Scientist: The binder covers a stretch of ribosome-binding factor A from Bradymonadales made up of helices rich in leucine and methionine, nearby loops and strands, and an acidic tail.

The target sequence is: MAHSKRGYKRSTRVAQQLHEVIAMLLLSDVDDPRVQKVQVISVEVSPDLTNAKIFYVMLDQREADPKTQAGLERIEGYLKHEIGKQLDLRYMPHLTFIYDESVERGRHMDELLSNLDIPEEDV

The starting 85-residue minibinder is: SEQAAEMFQLVLKFLLKQTFKVYKKKIKDPKKRKLLKERFVEYRKKVGSDEYLQMLIETPEEQYPQVIEDVKKELLKIIREVKNA

Co-folded model of the target and the binder:
């Protein structure tokens, strides 16, 4: 993906802030089962700060899923609301969710995922 | 490889998310649940950082199961500290 724009950092800074807030919200606040396996890869914000592309994958499959896409689109309003509370943005960009086709997963990672268990605490 | 490290970083983030989901249900005190969220967000930022990715790139893939165990230990430490706060 081409980037490296000399001279402006506002869209890059906003993209970093959006990435952090969206990832946190997906971690802690969103329980919709359709988006539970979503992992945000990167965020790109247009230079005029009106559009944000949210690139994502799912760890349990190797291709886009219309149900996951619909789930993400349904929570867009919630995400914008929470972003507005945490970031002092002059203008809230439109969020476009894009499945990242370029991410590949090998057999070793599949084995790690299939054997992954949640740590148990006795207390 | 860099590609394997990037994918493994996603596996670790998934472990954090799934662990958070389990333990937020077990902790009833609203103040402790808020602290749990804050500590998990903080640790996720570390695990997802470029510095951490560089360490994963330098880590042989055969050692990734040990990295998972180290992350699990840190998650349990966080959980224990939250419960005792």
């Amino acid at each position: 993906m081409a980037h490296s724009k000399r001279g402006y950092k506002r869209s890059t800074r906003v993209a970093q802030q959006l990435h952090e807030v969206i990832a946190m919200l997906l971690l802690s606040d969103v329980d919709d089962p359709r988006v539970q396996k979503v992992q945000v890869i990167s965020v790109e914000v247009s230079p005029d700060l009106t559009n944000a592309k949210i690139f994502y994958v799912m760890l349990d499959q190797r291709e886009a899923d219309p149900k996951t896409q619909a789930g993400l689109e349904r929570i867009e309003g919630y995400l914008k609301h929470e972003i507005g509370k945490q970031l002092d943005l002059r203008y809230m960009p439109h969020l476009t969710f894009i499945y990242d086709e370029s991410v590949e997963r090998g057999r070793h990672m599949d084995e790690l995922l299939s054997n992954l268990d949640i740590p148990e605490e006795d207390v | 490889s860099e590609q394997a490290a990037e994918m493994f970083q996603l596996v670790l983030k998934f472990l954090l998310k799934q662990t958070f989901k389990v333990y937020k249900k077990k902790i009833k005190d609203p103040k402790k649940r808020k602290l749990l969220k804050e500590r998990f967000v903080e640790y996720r930022k570390k695990v997802g950082s470029d510095e951490y990715l560089q360490m994963l790139i330098e880590t042989p893939e055969e050692q990734y199961p040990q990295v998972i165990e180290d992350v699990k230990k840190e998650l349990l430490k966080i959980i224990r500290e939250v419960k005792n706060a």

Colleague: Every structure and binding effect here comes from computation, not measurement. Each variant is compared with the baseline, the best design so far.

Scientist: I'm tempted to drop the binder substitution K17R. Would I miss a better binder?

Colleague: No, predicted binding is about the same. In helix 1, lysine hydrogen-bonds to the backbone of target Q36. Arginine also reaches that of V38, but binder L10 loses target L59. The baseline stays.

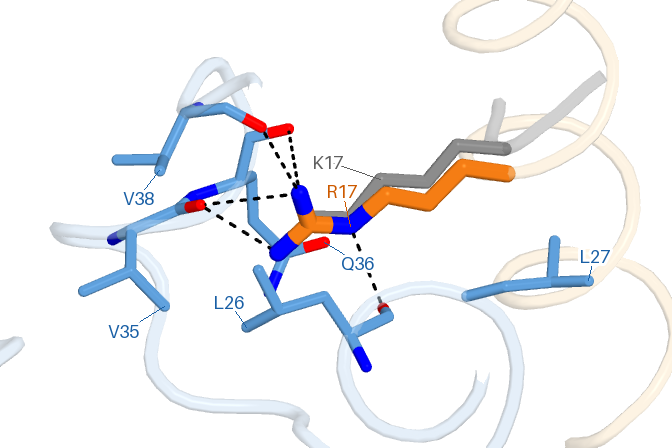
K17R, with the old side chain gray, the new one orange, and target L26, L27, V35, Q36 and V38 blue. The close-ups each come from a single predicted structure, whose polar contacts are dashed; the text follows the consensus of the predictions, so the two can differ.

Scientist: Does the F8W and T19F variant lose affinity?

Colleague: Yes, predicted affinity falls sharply. In helix 1, F8 rests against target M109 and L112, and T19 against I118 and P119. The variant cannot be placed reliably. The larger rings may crowd the interface, but neither can be blamed alone.

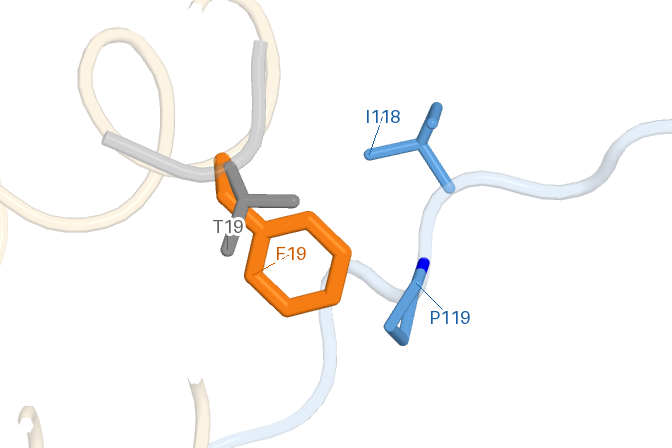
T19F beside target I118 and P119.

Scientist: Does V11I with V41W leave binding unchanged?

Colleague: No, modelled binding goes up, and both enter the baseline. Isoleucine adds target M109 to valine's contact with L113. In helix 2, V41 meets only target M24, whereas tryptophan spans E20, A23 and M24. Either could help by burying more surface.

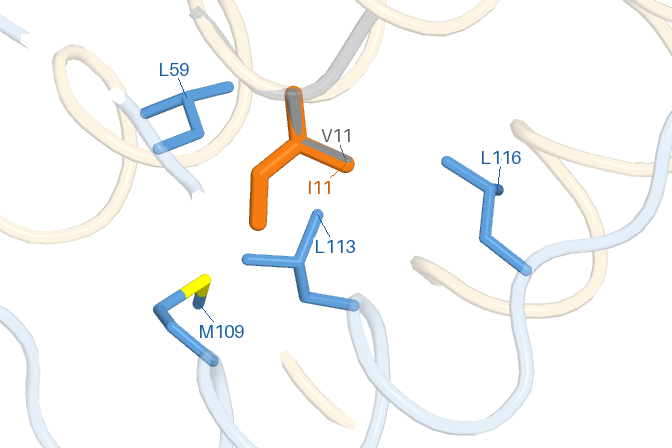
V11I among target L59, M109, L113 and L116.

Scientist: Does K17W compromise binding relative to that baseline?

Colleague: Yes, it is predicted to. Tryptophan keeps the backbone bond to target Q36 and touches target K37, but gives up the bond lysine now makes to the L26 backbone. Binder K21 also loses its bond to Q36. Extra packing apparently fails to compensate.

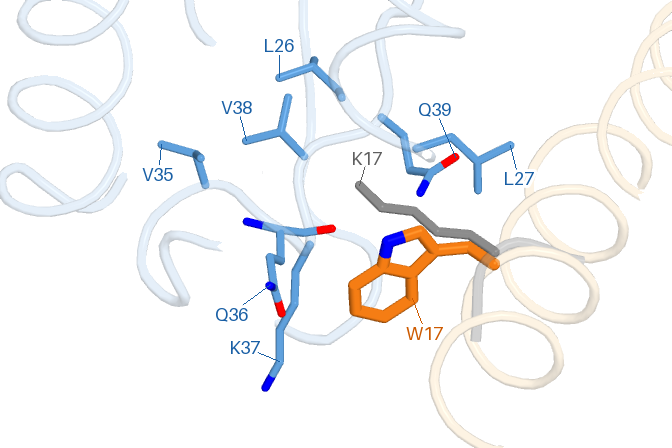
K17W near target L26, L27, Q36 and K37.

Scientist: Would skipping F20L mean missing a better binder?

Colleague: Yes, it is expected to bind better and joins the baseline. Both side chains reach from helix 1 to target L27 and S28. Leucine may fit more comfortably, though the contacts don't settle why.

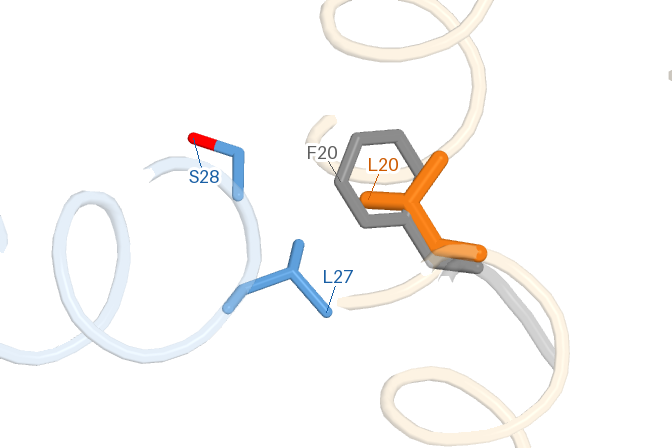
F20L against target L27 and S28.

Scientist: Does the W41Y and E61Q variant lose affinity?

Colleague: Yes, the computed loss is large. Tryptophan now covers target E20, A23, M24 and L27, while tyrosine keeps only M24. In helix 4, Q61 draws closer to target H108. I suspect the smaller ring, but this pair cannot isolate it.

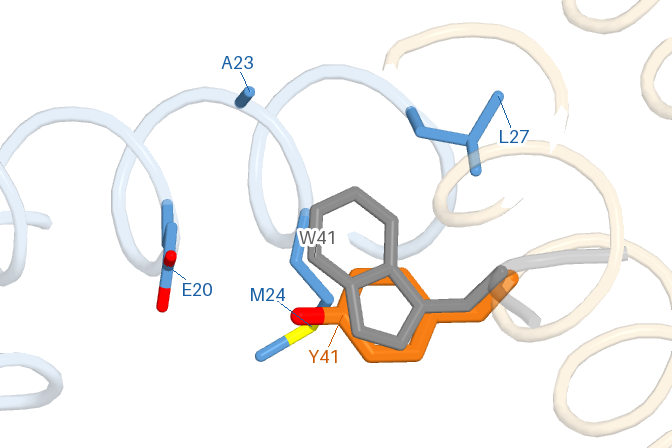
W41Y facing target E20, A23, M24 and L27.

Scientist: Does V22I leave binding unchanged?

Colleague: Yes, essentially unchanged in the prediction. Either helix 1 side chain touches target I118, and the added carbon finds no new partner. V22 stays.

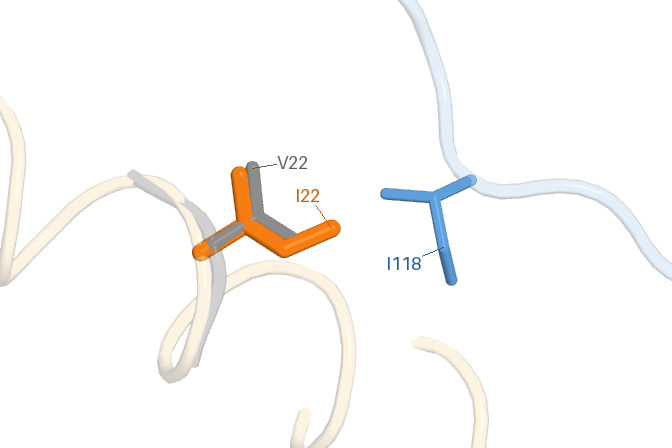
V22I next to target I118.

Scientist: Does I11V with K17E compromise binding?

Colleague: Yes, predicted binding is far weaker, with no dependable bound arrangement. In the baseline, I11 touches target M109 and K17 bonds to the L26 backbone. Valine is shorter, and glutamate's side chain cannot donate that bond, but their effects aren't separable here.

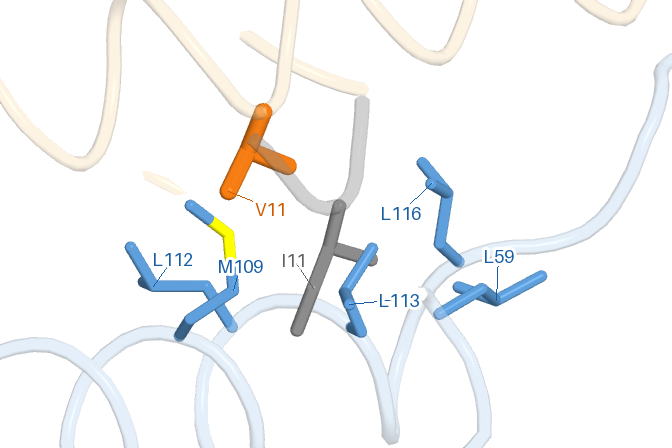
I11V among target L59, M109, L112, L113 and L116.

Scientist: If I drop K17H, do I miss an improvement?

Colleague: No, drop it; modelled binding declines. Histidine bonds to target Q39 instead of the L26 backbone, and binder K37 loses its salt bridge to target D29. A short, mostly neutral ring seems a poor stand-in for lysine.

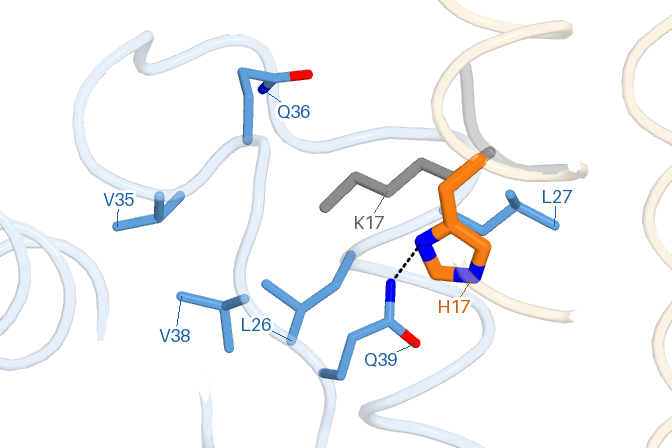
K17H near target L26, L27, Q36 and Q39.

Scientist: Does K17R lose affinity on the current baseline?

Colleague: No, it gains predicted affinity and is carried forward. Where lysine bonds to the backbone of target L26, arginine's broad guanidinium group also engages those of V35, Q36 and V38. That network is fuller than in the first K17R variant, which may explain the different outcome.

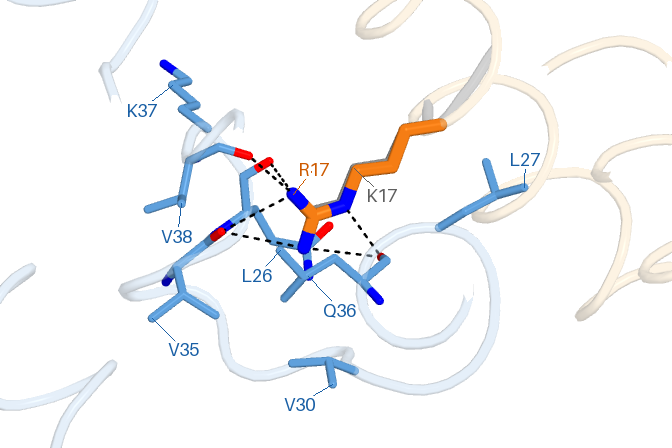
K17R beside target L26, L27, V35, Q36 and V38.

Scientist: Does W41Y alone leave binding unchanged?

Colleague: No, computed binding drops steeply. Tyrosine again holds target M24 but lets go of E20, A23 and L27. This substitution suffices for a large loss, probably because it cannot span the helix as tryptophan does.

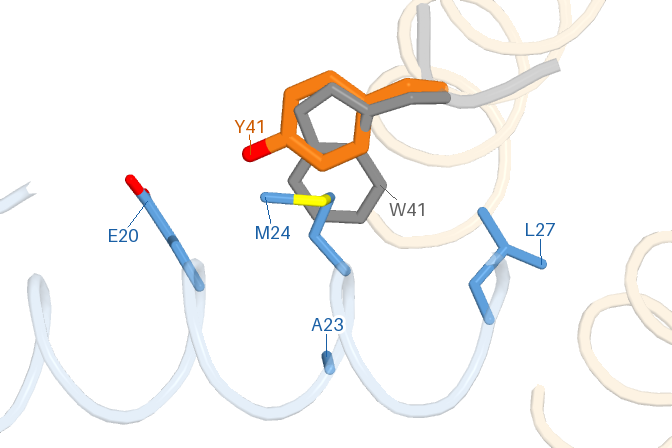
W41Y with target E20, A23, M24 and L27.

Scientist: Does L20D compromise binding?

Colleague: Yes, severely, by prediction. Leucine lies against target L27 and S28, while aspartate finds no stable partner, and binder K24 loses its salt bridge to target D31. A carboxylate is probably unwelcome beside a hydrophobic residue with acidic neighbours.

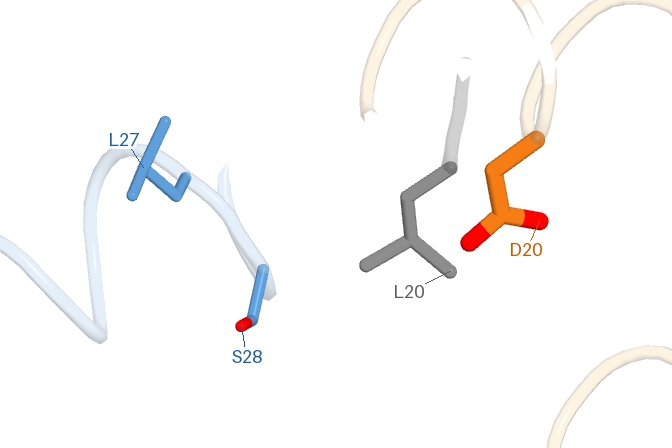
L20D near target L27 and S28.

Scientist: I'm inclined to leave out K37L. Would I miss a better binder?

Colleague: No, expected binding is much worse. From helix 2, binder K37 touches target S28 and pairs with D29. Leucine keeps the S28 contact but cannot form the salt bridge, suggesting that the charge matters.

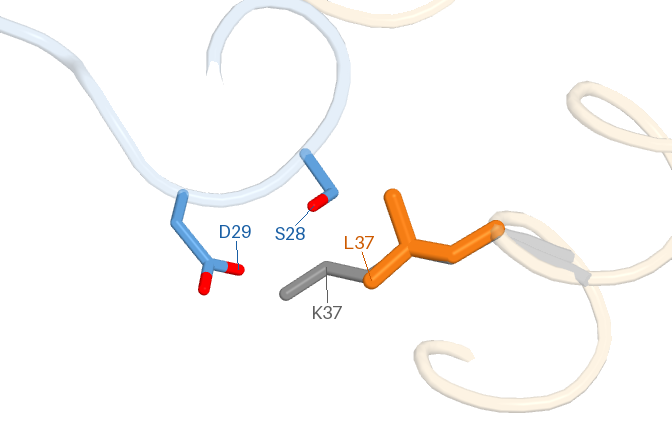
Binder K37L beside target S28 and D29.

Scientist: Does the R17A variant lose affinity?

Colleague: Yes, modelled affinity falls. Alanine only grazes target L27, and arginine's bonds to the backbone from L26 to V38 disappear. That supports a need for a long hydrogen-bond donor here.

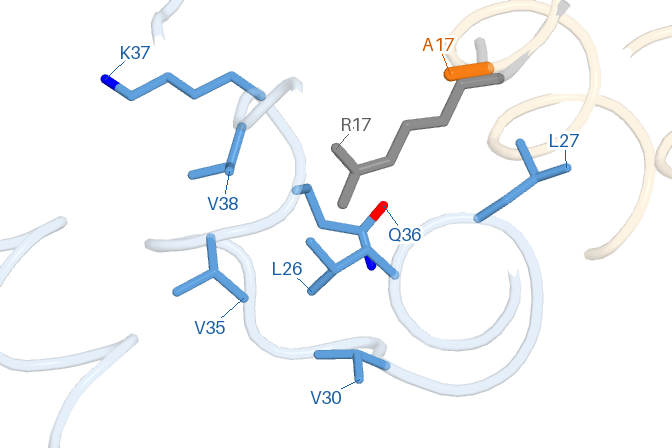
R17A near target L26, L27, V35, Q36 and V38.

Scientist: Does W41E leave binding unchanged?

Colleague: No, predicted binding goes down a long way. Glutamate keeps target M24 and bonds to S28, but abandons E20, A23 and L27 and sits near the negative D29. Lost coverage and repulsion probably both contribute.

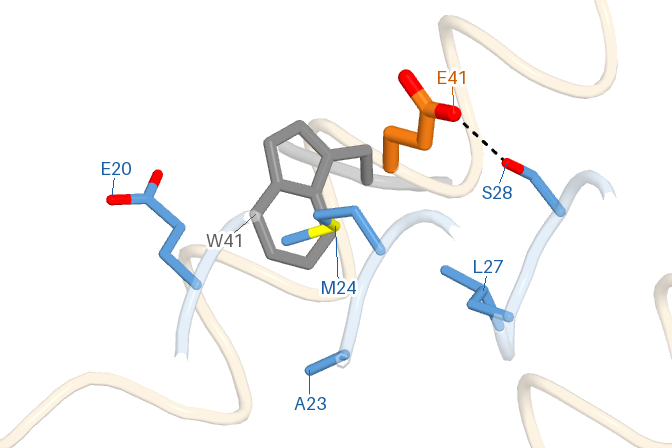
W41E facing target E20, A23, M24, L27 and S28.

Scientist: Does F14Q compromise binding?

Colleague: No, it's a computed improvement and enters the baseline. In helix 1, phenylalanine contacts target K37, L59, L113 and L116. Glutamine retains K37 and L59 while hydrogen-bonding to Q39 and the Q36 backbone, and binder I11 picks up target L113 and L116. An amide seems to suit this partly polar spot.

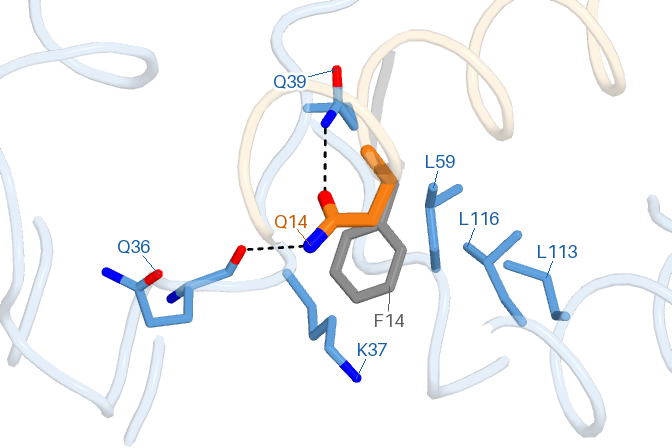
F14Q among target Q36, K37, Q39, L59, L113 and L116.

Scientist: Would dropping K13Q with L20Q cost me a better binder?

Colleague: No, predicted binding declines greatly. In helix 1, K13 only brushes target Q39, whereas L20 sits against L27 and S28. Neither glutamine holds a lasting contact. Losing leucine is the likelier cause, given L20D, though the pair doesn't prove it.

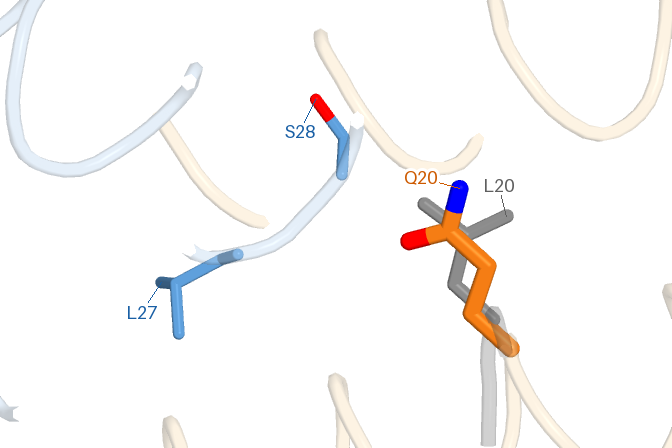
L20Q beside target L27 and S28.

Scientist: Does the Q14D and K24Y variant lose affinity?

Colleague: Yes, it is expected to. Aspartate gains a salt bridge to target K37 but loses glutamine's bonds to Q36 and Q39. Further along helix 1, tyrosine forfeits lysine's salt bridge to target D31 and bond to the S28 backbone. Either loss could be responsible.

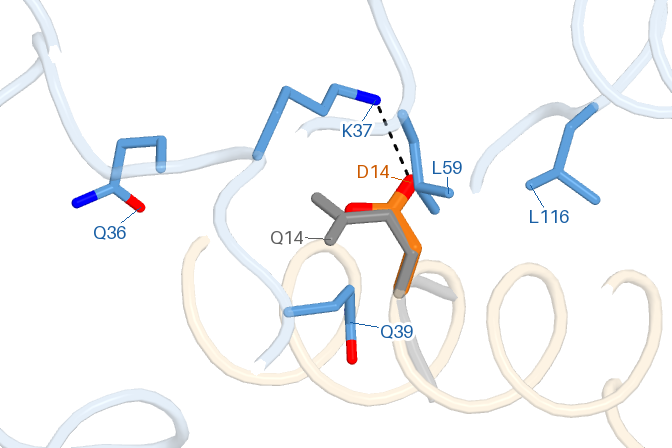
Q14D among target Q36, K37, Q39, L59 and L116.

Scientist: Which design comes out best overall?

Colleague: The one carrying V11I, F14Q, K17R, F20L and V41W. It is predicted to bind far better than the start, with a confidently modelled interface.

Its sequence is: SEQAAEMFQLILKQLLRQTLKVYKKKIKDPKKRKLLKERFWEYRKKVGSDEYLQMLIETPEEQYPQVIEDVKKELLKIIREVKNA

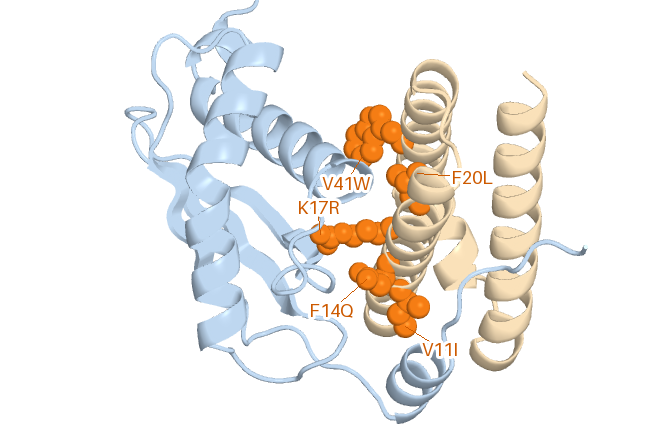
The final complex, with the target pale blue, the binder pale orange, and side chains that differ from the start as orange spheres.

Scientist: So what does this target want from a binder?

Colleague: The predictions favor hydrophobic side chains sized to their sites: a broad tryptophan at binder position 41 across target E20, A23, M24 and L27, and leucine at 20 against L27 and S28. Binder I11 meets target M109, L113 and L116, though its own contribution is never isolated.

Along the target's loop and adjoining strand, they favor hydrogen-bond donors with reach: arginine at 17 for the exposed backbone, and glutamine at 14 for Q36 and Q39. They also favor lysine at 37 opposite target D29 and, less certainly, at 24 opposite D31.

They disfavor tyrosine or glutamate at 41, aspartate and probably glutamine at 20, alanine, histidine or tryptophan at 17, leucine at 37, and enlarging positions 8 and 19 together.